The target is a homing endonuclease LAGLIDADG domain-containing protein from Hymenobacter sp. CRA2.

Target sequence: MAPELVISYQDALLFVKHRLTGFAHGMLKPWALEHGMNYSMLVNLKNDKIHKQTPLLLQRLLGLFGFETSPMRIQADGVPTYVFLLKDKRTVKAFRQQLQFFDATPNT

Starting antibody Fv, with heavy (HC) and light (LC) chains each numbered sequentially: VH: QVQLVQSGAEVKKPGSSVKVSCKASGYTFTIGPLNWVRQAPGQGLEWIGQIKPRSGKTNYNAKFQGRVTITVDKSTTTAYMELSSLRSEDTAVYFCAGMGFDPVGFYFEYWGQGTTVTVSS VL: DIQMTQSPSSLSASVGDRVTITCKASQDILNFLAWYQQKPGKAPKFLIYYKSSSRWGVPDRFSGSGSGTDFTLTISSLQPEDFATYFCQQLYSFPFTFGQGTKLEIK

Predicted starting complex, target first:
Amino acid sequence: MAPELVISYQDALLFVKHRLTGFAHGMLKPWALEHGMNYSMLVNLKNDKIHKQTPLLLQRLLGLFGFETSPMRIQADGVPTYVFLLKDKRTVKAFRQQLQFFDATPNT
Amino acid sequence: QVQLVQSGAEVKKPGSSVKVSCKASGYTFTIGPLNWVRQAPGQGLEWIGQIKPRSGKTNYNAKFQGRVTITVDKSTTTAYMELSSLRSEDTAVYFCAGMGFDPVGFYFEYWGQGTTVTVSS
Amino acid sequence: DIQMTQSPSSLSASVGDRVTITCKASQDILNFLAWYQQKPGKAPKFLIYYKSSSRWGVPDRFSGSGSGTDFTLTISSLQPEDFATYFCQQLYSFPFTFGQGTKLEIK
Repeated sequence: MAPELVISYQDALLFVKHRLTGFAHGMLKPWALEHGMNYSMLVNLKNDKIHKQTPLLLQRLLGLFGFETSPMRIQADGVPTYVFLLKDKRTVKAFRQQLQFFDATPNT
Repeated sequence: QVQLVQSGAEVKKPGSSVKVSCKASGYTFTIGPLNWVRQAPGQGLEWIGQIKPRSGKTNYNAKFQGRVTITVDKSTTTAYMELSSLRSEDTAVYFCAGMGFDPVGFYFEYWGQGTTVTVSS
Repeated sequence: DIQMTQSPSSLSASVGDRVTITCKASQDILNFLAWYQQKPGKAPKFLIYYKSSSRWGVPDRFSGSGSGTDFTLTISSLQPEDFATYFCQQLYSFPFTFGQGTKLEIK
């Protein structure tokens, strides 16, 4: 595994939650319909109402937000989890820098 | 809707300080960072730094590190940029700018009207 | 710091012309580029992030293209209100640097 090319599930989730929260009022629903996604699922995702890992949903959202990824199943202390492989180091740096641009979330 | 209204023009002597205010109206003040940008006469735009209003965290352009302080007063939804040890090359129009978030990225969507700071001996 | 270099520095054109403005980054900035329009005495106005051709309040004649280090803003049929100075900005990393500007003037 190339750990310098990987972002954690938690970082991917945090990024997607910030991007979904950033939609202007009333704009998320038509955007979800345009891309064939369930609006209620996106609302639940951004509000931490989905308590299982959803790697394919995150992969799809990351892609729409400019980051093509490959989800990888790994074992962390014997527990299966997902990480996301990016294509190169500059893309990982861009992701981490974009994540740094967000303020603190209201639901922390 | 978001509006950013800045304080009035300032004339300053070299070595002094200036503090420019930027009052935001509209709830989007807390969604993203607030940036400061300046423009010297006949010149381009130069990013000074930003503040994240919820966390209070700042990021400064290294060119201004040590001379600039950006703060926010959440109760009045007003940001401040203070630039010290003023020199004649600090003569510029100073803008505050709020970031917009849309499905594809970030950009400076909301701009104050600008504050002219003139530094002369 | 990432340097943003615009070409040309100034440009004369007529109403109805197709205009292109280029912006070169000193390193790969992927897609993290914005374009702004500024009229004299006014604050800059956001136009386009990356390749978006249509946004709320932005005419369809404006479009962006490119990626990596080379980006282009195109105005397909110039209108009287388009005479202004145009800036690119990278939003890849701090400090968020701008190009030096391209002044678009009436011929």

All structures and binding outcomes here are computed predictions rather than measurements.

## Trial 1

With HC P103I and G105A in CDR-H3, the modelled interaction is essentially unchanged, so the starting design remains the current lead. Isoleucine keeps proline's contact with target W31 but loses target F23 and a backbone hydrogen bond to target R19. HC 105 only grazes R19 either way. These losses, and others elsewhere, leave the neutral result unexplained.

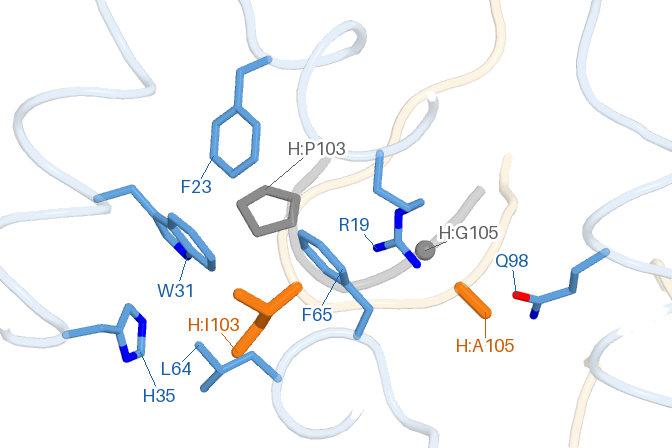
HC P103I and G105A, old side chains gray and new ones orange, with target R19, F23 and W31 in blue. Dashes in these pictures mark polar contacts in a single prediction; the description keeps to bonds found in a majority of the models.

## Trial 2

HC P33Y in CDR-H1 and LC F94W in CDR-L3 weaken the modelled interaction. In the current lead, LC F94 rests against target F101, which HC P33 just brushes. Two larger rings may crowd that spot, but the variant has no reliable pose to check.

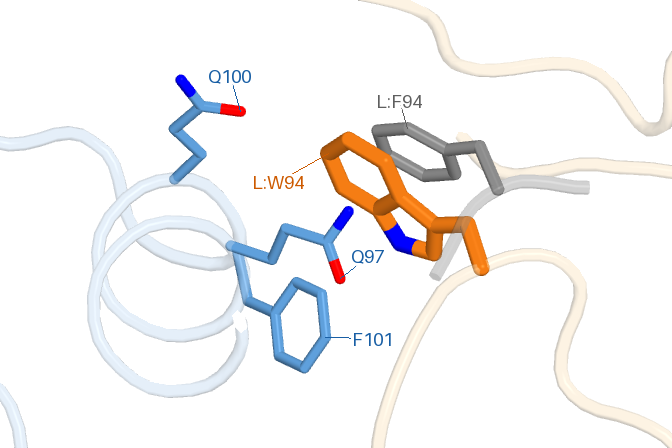
LC F94W with target Q97, Q100 and F101.

## Trial 3

Pairing HC S55F in CDR-H2 with LC D28E in CDR-L1 gives a weaker modelled interaction and an uncertain pose. Phenylalanine lacks the hydroxyl that serine offers target D103, while glutamate lengthens the side chain that forms a salt bridge with target R90. Either could be responsible.

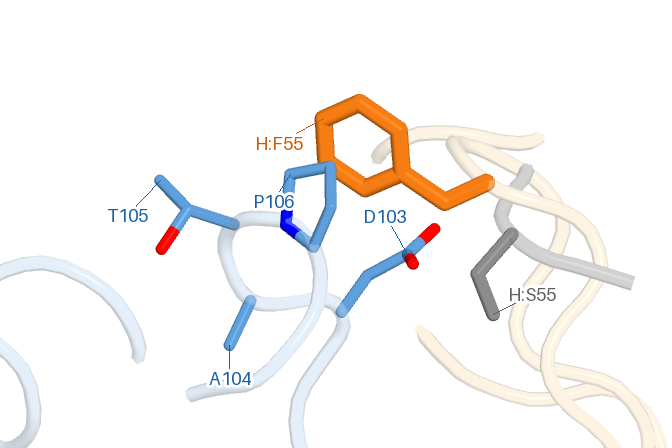
HC S55F beside target D103 through P106.

## Trial 4

The edits are HC R54H in CDR-H2 and LC F32R in CDR-L1, and the modelled interaction gets weaker. HC R54 lies along target D103, A104 and P106, while LC F32 covers target F67, A94 and Q98. Histidine has less reach, and the new arginine brings charge to a largely nonpolar patch. Both are plausible costs, though the new contacts are unresolved.

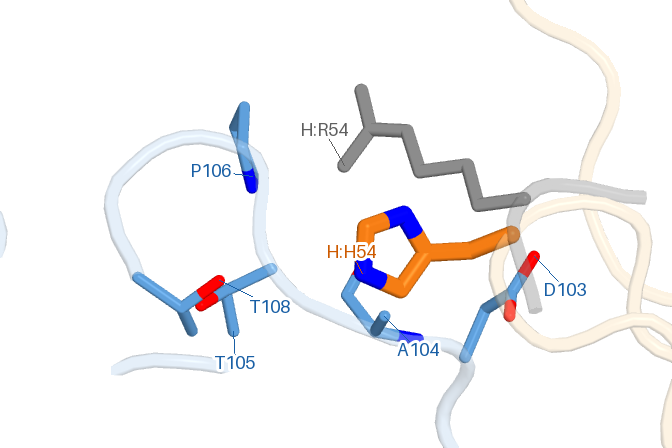
HC R54H, overlaid on the earlier pose, with target D103, A104 and P106.

## Trial 5

After HC D102E and F106G in CDR-H3, the modelled interaction is weaker, with no dependable pose. HC D102 bonds to target R19 through its backbone, so a longer acid offers nothing obvious. Glycine removes a ring that touches target R19, Q98, F101 and F102, possibly leaving a gap or loosening the loop.

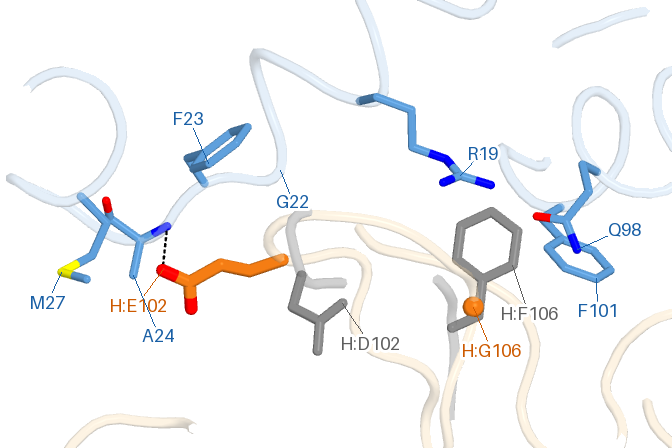
HC D102E and F106G with target R19, Q98 and F101.

## Trial 6

LC D28V in CDR-L1 and F96Y in CDR-L3 leave the modelled interaction weaker. Valine cannot form the salt bridge to target R90, and tyrosine adds a hydroxyl to a ring that meets target F101. The variant cannot be placed reliably, and the two effects are not separable.

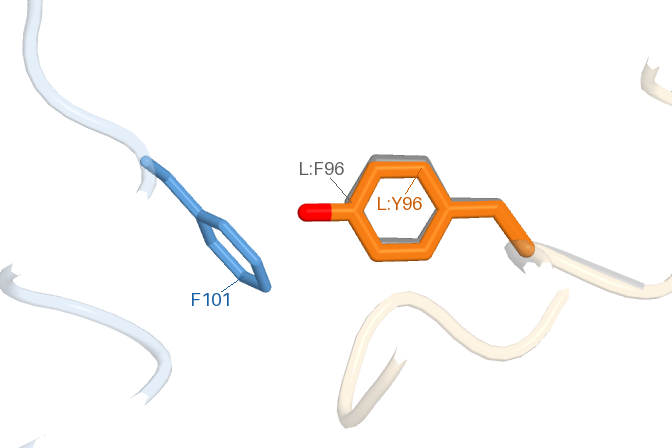
LC F96Y, superimposed on the earlier pose, with target F101.

## Trial 7

On its own, HC S55G weakens the modelled interaction and leaves the pose uncertain. This CDR-H2 serine hydrogen-bonds to target D103 through both backbone and side chain. Glycine and the earlier phenylalanine differ greatly in size but both lack the hydroxyl, which suggests that this group matters.

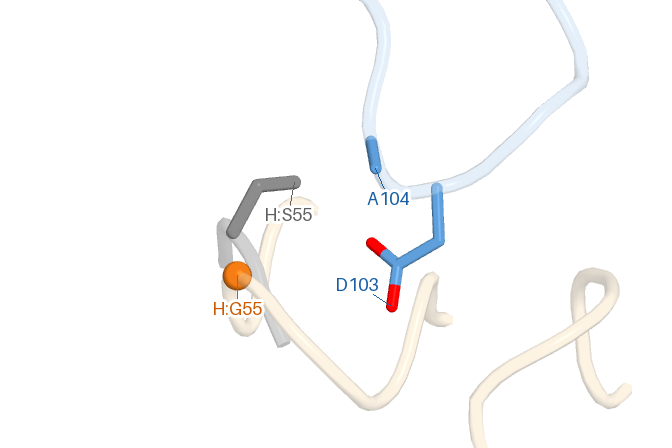
HC S55G next to target D103 and A104.

## Trial 8

With HC D102G and F106H in CDR-H3, the modelled interaction gets much stronger, and this variant becomes the current lead. Glycine retains the backbone bond to target R19. Histidine stays against target Q98 and F101 but gives up R19 and F102, while LC Y92 gains a backbone hydrogen bond to target Q97. Glycine's freedom and a smaller, more polar ring may let the loop settle better, though neither edit is tested alone.

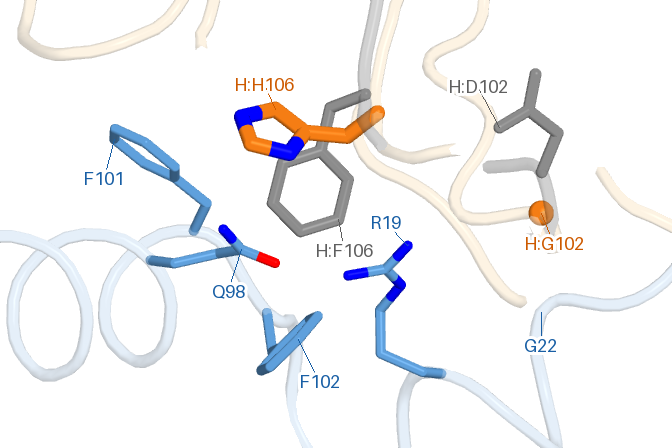
HC D102G and F106H with target R19, Q98, F101 and F102.

## Trial 9

LC L30G in CDR-L1 and F96D in CDR-L3 make the modelled interaction much weaker, and no trustworthy pose emerges. Glycine removes the side chain lying against target R90 and A94. Aspartate replaces an aromatic partner of target F101 with a charge, which is probably costly to bury.

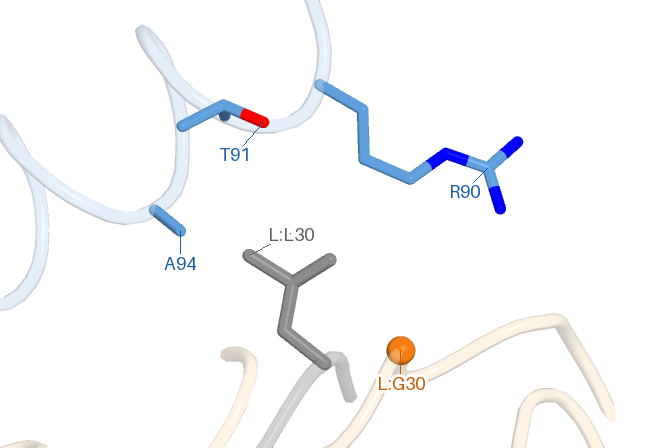
LC L30G with target R90, T91 and A94.

## Trial 10

Under HC H106P in CDR-H3 and LC S93N in CDR-L3, the modelled interaction holds about steady, and neither edit is kept. Proline still meets target Q98 but loses target F101, which HC M99 now touches, perhaps compensating. LC 93 stays peripheral, skimming target Q97 instead of F101.

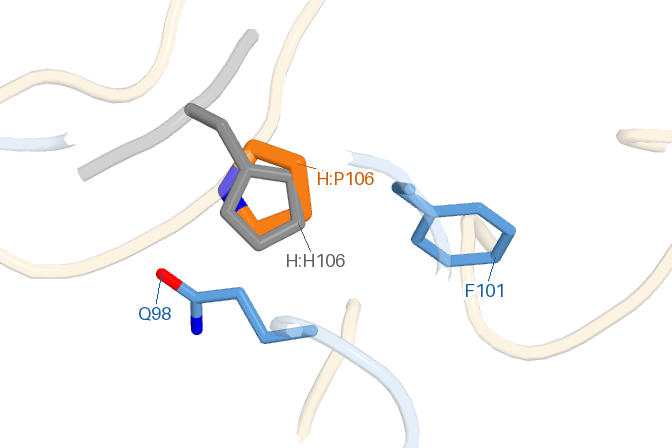
HC H106P beside target Q98 and F101.

## Trial 11

HC M99G in CDR-H3 strengthens the modelled interaction and joins the current lead. Neither methionine nor glycine contacts the target consistently here, so the effect appears indirect. HC G26 gains a backbone-to-backbone hydrogen bond with target H25, and HC I31 settles against target H18 and T21, while HC H106 loses target Q98. Removing the methionine side chain may allow a shift that brings CDR-H1 closer.

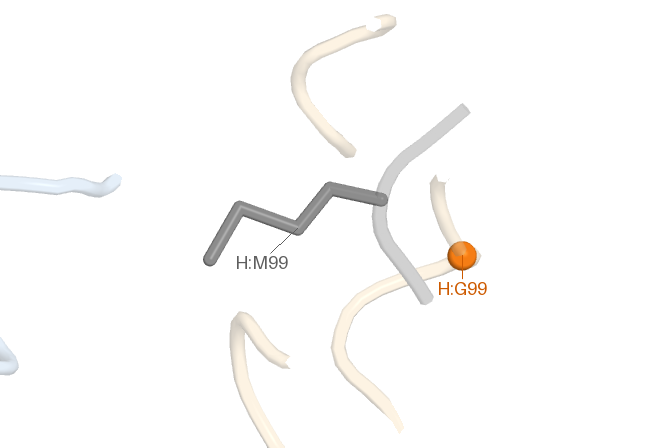
HC M99G, with no target residue near enough to draw.

## Trial 12

Combining HC H106P in CDR-H3 with LC F96L in CDR-L3 sharply weakens the modelled interaction. Proline keeps target F101 and adds Q98, whereas leucine hardly reaches target F101. Since proline is tolerated in trial 10, the lost LC ring is the likelier cause, although the current lead has changed since then.

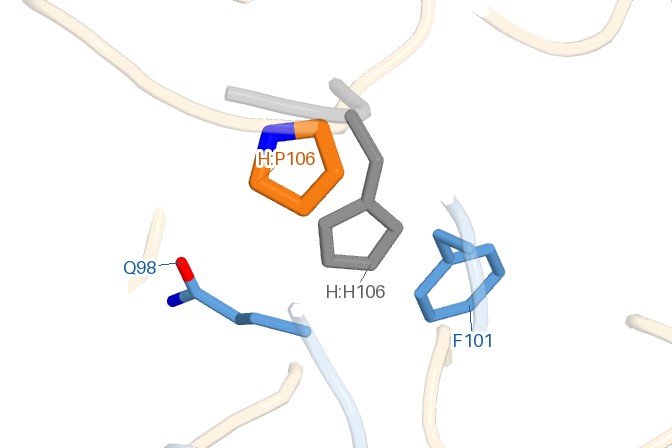
HC H106P with target Q98 and F101.

## Trial 13

HC G26S in CDR-H1 and LC L30V in CDR-L1 yield a weaker modelled interaction. The HC 26 backbone bond to target H25 disappears, and HC I31 no longer rests on target H18 and T21, although HC Y27 now meets H25. Serine may disfavor a backbone shape open to glycine. The shorter valine also loses target K93, keeping R90 and A94.

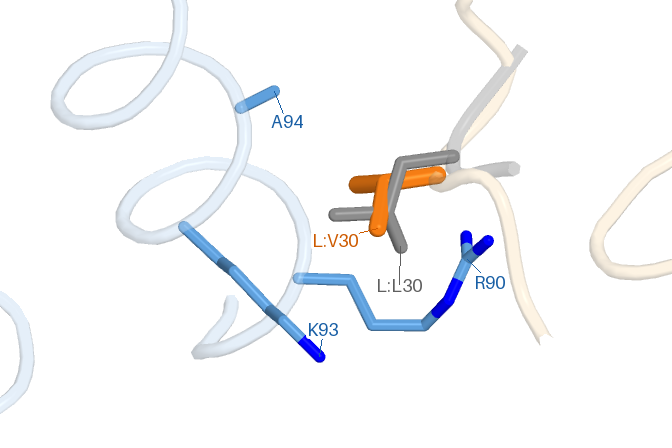
LC L30V with target R90, K93 and A94.

## Trial 14

With HC G102Y in CDR-H3 and LC D28E in CDR-L1, the modelled interaction becomes far weaker and the pose unclear. A bulky tyrosine may distort the turn whose backbone bonds to target R19. Glutamate preserves the charge facing target R90 but may misalign the salt bridge.

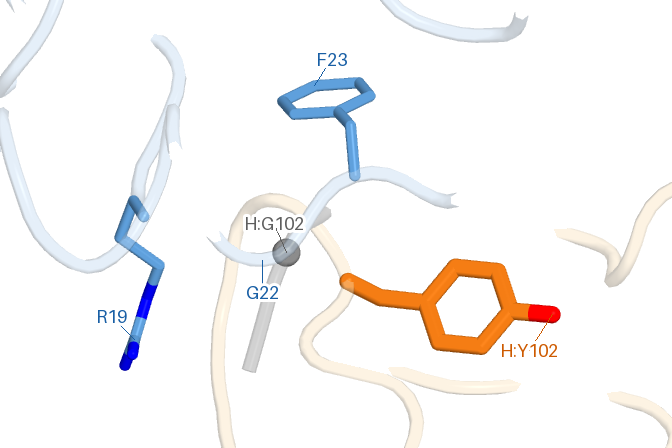
HC G102Y near target R19, G22 and F23.

## Trial 15

HC P103K in CDR-H3 and LC S93Y in CDR-L3 greatly weaken the modelled interaction. HC P103 bonds through its backbone to target R19 and leans on F23, while LC S93 only grazes target Q97. Unlike the isoleucine tolerated earlier, lysine brings positive charge near R19, and tyrosine adds bulk at the rim. Without a reliable pose, both explanations are tentative.

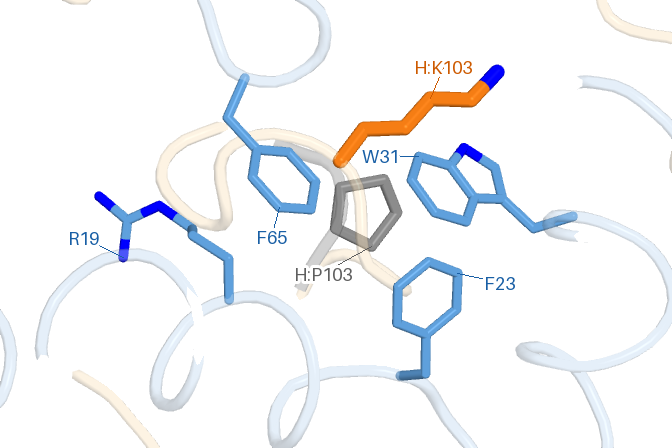
HC P103K with target R19, F23, W31 and F65.

## Trial 16

The single CDR-L3 edit LC L91Q makes the modelled interaction much weaker. Leucine only brushes target F101, whereas glutamine makes a backbone hydrogen bond to target Q98, and contacts appear elsewhere with target G22, W31 and R90. However, HC G26 loses its bond to target H25, HC I31 its packing against target H18, and HC F101 its contact with target F101. A polar residue here may shift the binder at a cost the new contacts cannot repay.

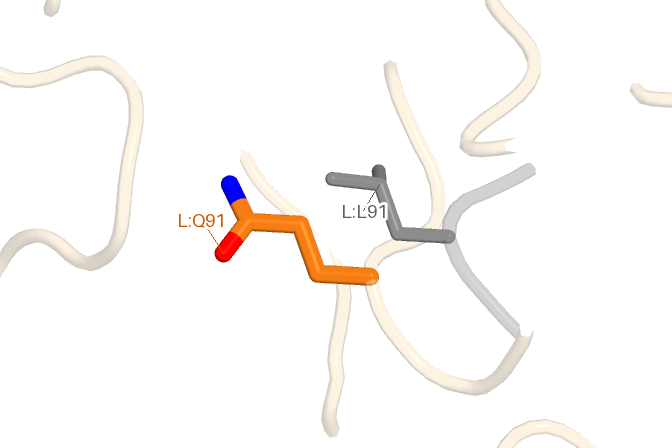
LC L91Q, with no target residue within drawing range.

## Trial 17

With HC I31N in CDR-H1 and V104Y in CDR-H3, the modelled interaction gets stronger, and both edits enter the current lead. Asparagine keeps the backbone bond to target H18 and the packing against H18 and T21. It drops target G22 but adds a side-chain hydrogen bond to the H18 backbone. HC 104 only skims target R19 before and after, and LC L30 loses target A94. The added bond is a plausible cause, but the edits are not tested separately.

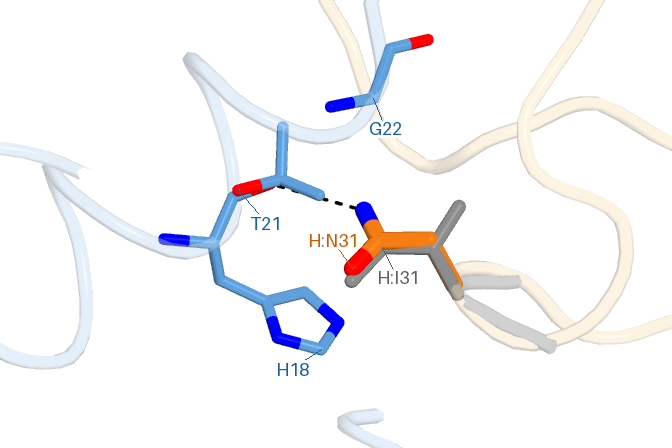
HC I31N with target H18, T21 and G22.

## The resulting design

The best design comes from trial 17 and carries HC I31N, M99G, D102G, V104Y and F106H, with LC unchanged. Its modelled interaction is much stronger than the starting design's, and its interface is confidently predicted.

Final sequence: VH: QVQLVQSGAEVKKPGSSVKVSCKASGYTFTNGPLNWVRQAPGQGLEWIGQIKPRSGKTNYNAKFQGRVTITVDKSTTTAYMELSSLRSEDTAVYFCAGGGFGPYGHYFEYWGQGTTVTVSS VL: DIQMTQSPSSLSASVGDRVTITCKASQDILNFLAWYQQKPGKAPKFLIYYKSSSRWGVPDRFSGSGSGTDFTLTISSLQPEDFATYFCQQLYSFPFTFGQGTKLEIK

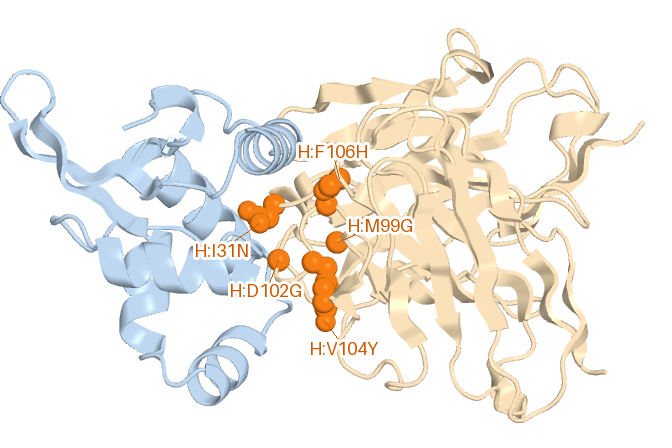
The final complex, with the target pale blue, the binder pale orange and side chains that differ from the start as orange spheres.

## What the predictions favor

Around target F101, the predictions favor phenylalanines at LC 94 and 96, joined by HC F101 and H106. Target D103 is best served by the hydroxyl of HC S55, with HC K52 and R54 alongside. Along the target helix from R90 to Q98, the preferred set is a short acid at LC 28, leucine at LC 30 and aromatics at LC 32 and 92.

Across target H18 to H25, backbone hydrogen bonds dominate, made by HC G26, N31, G102 and P103, with the asparagine's amide adding its own. Glycine at HC 99 and leucine at LC 91 appear to support this fit indirectly.

The clearest things to avoid are removing the HC 55 hydroxyl and placing glutamine at LC 91. Paired edits also argue, less directly, against replacing LC D28 or F96, shortening LC L30, adding bulk at HC 102, or putting positive charge at HC 103 or LC 32.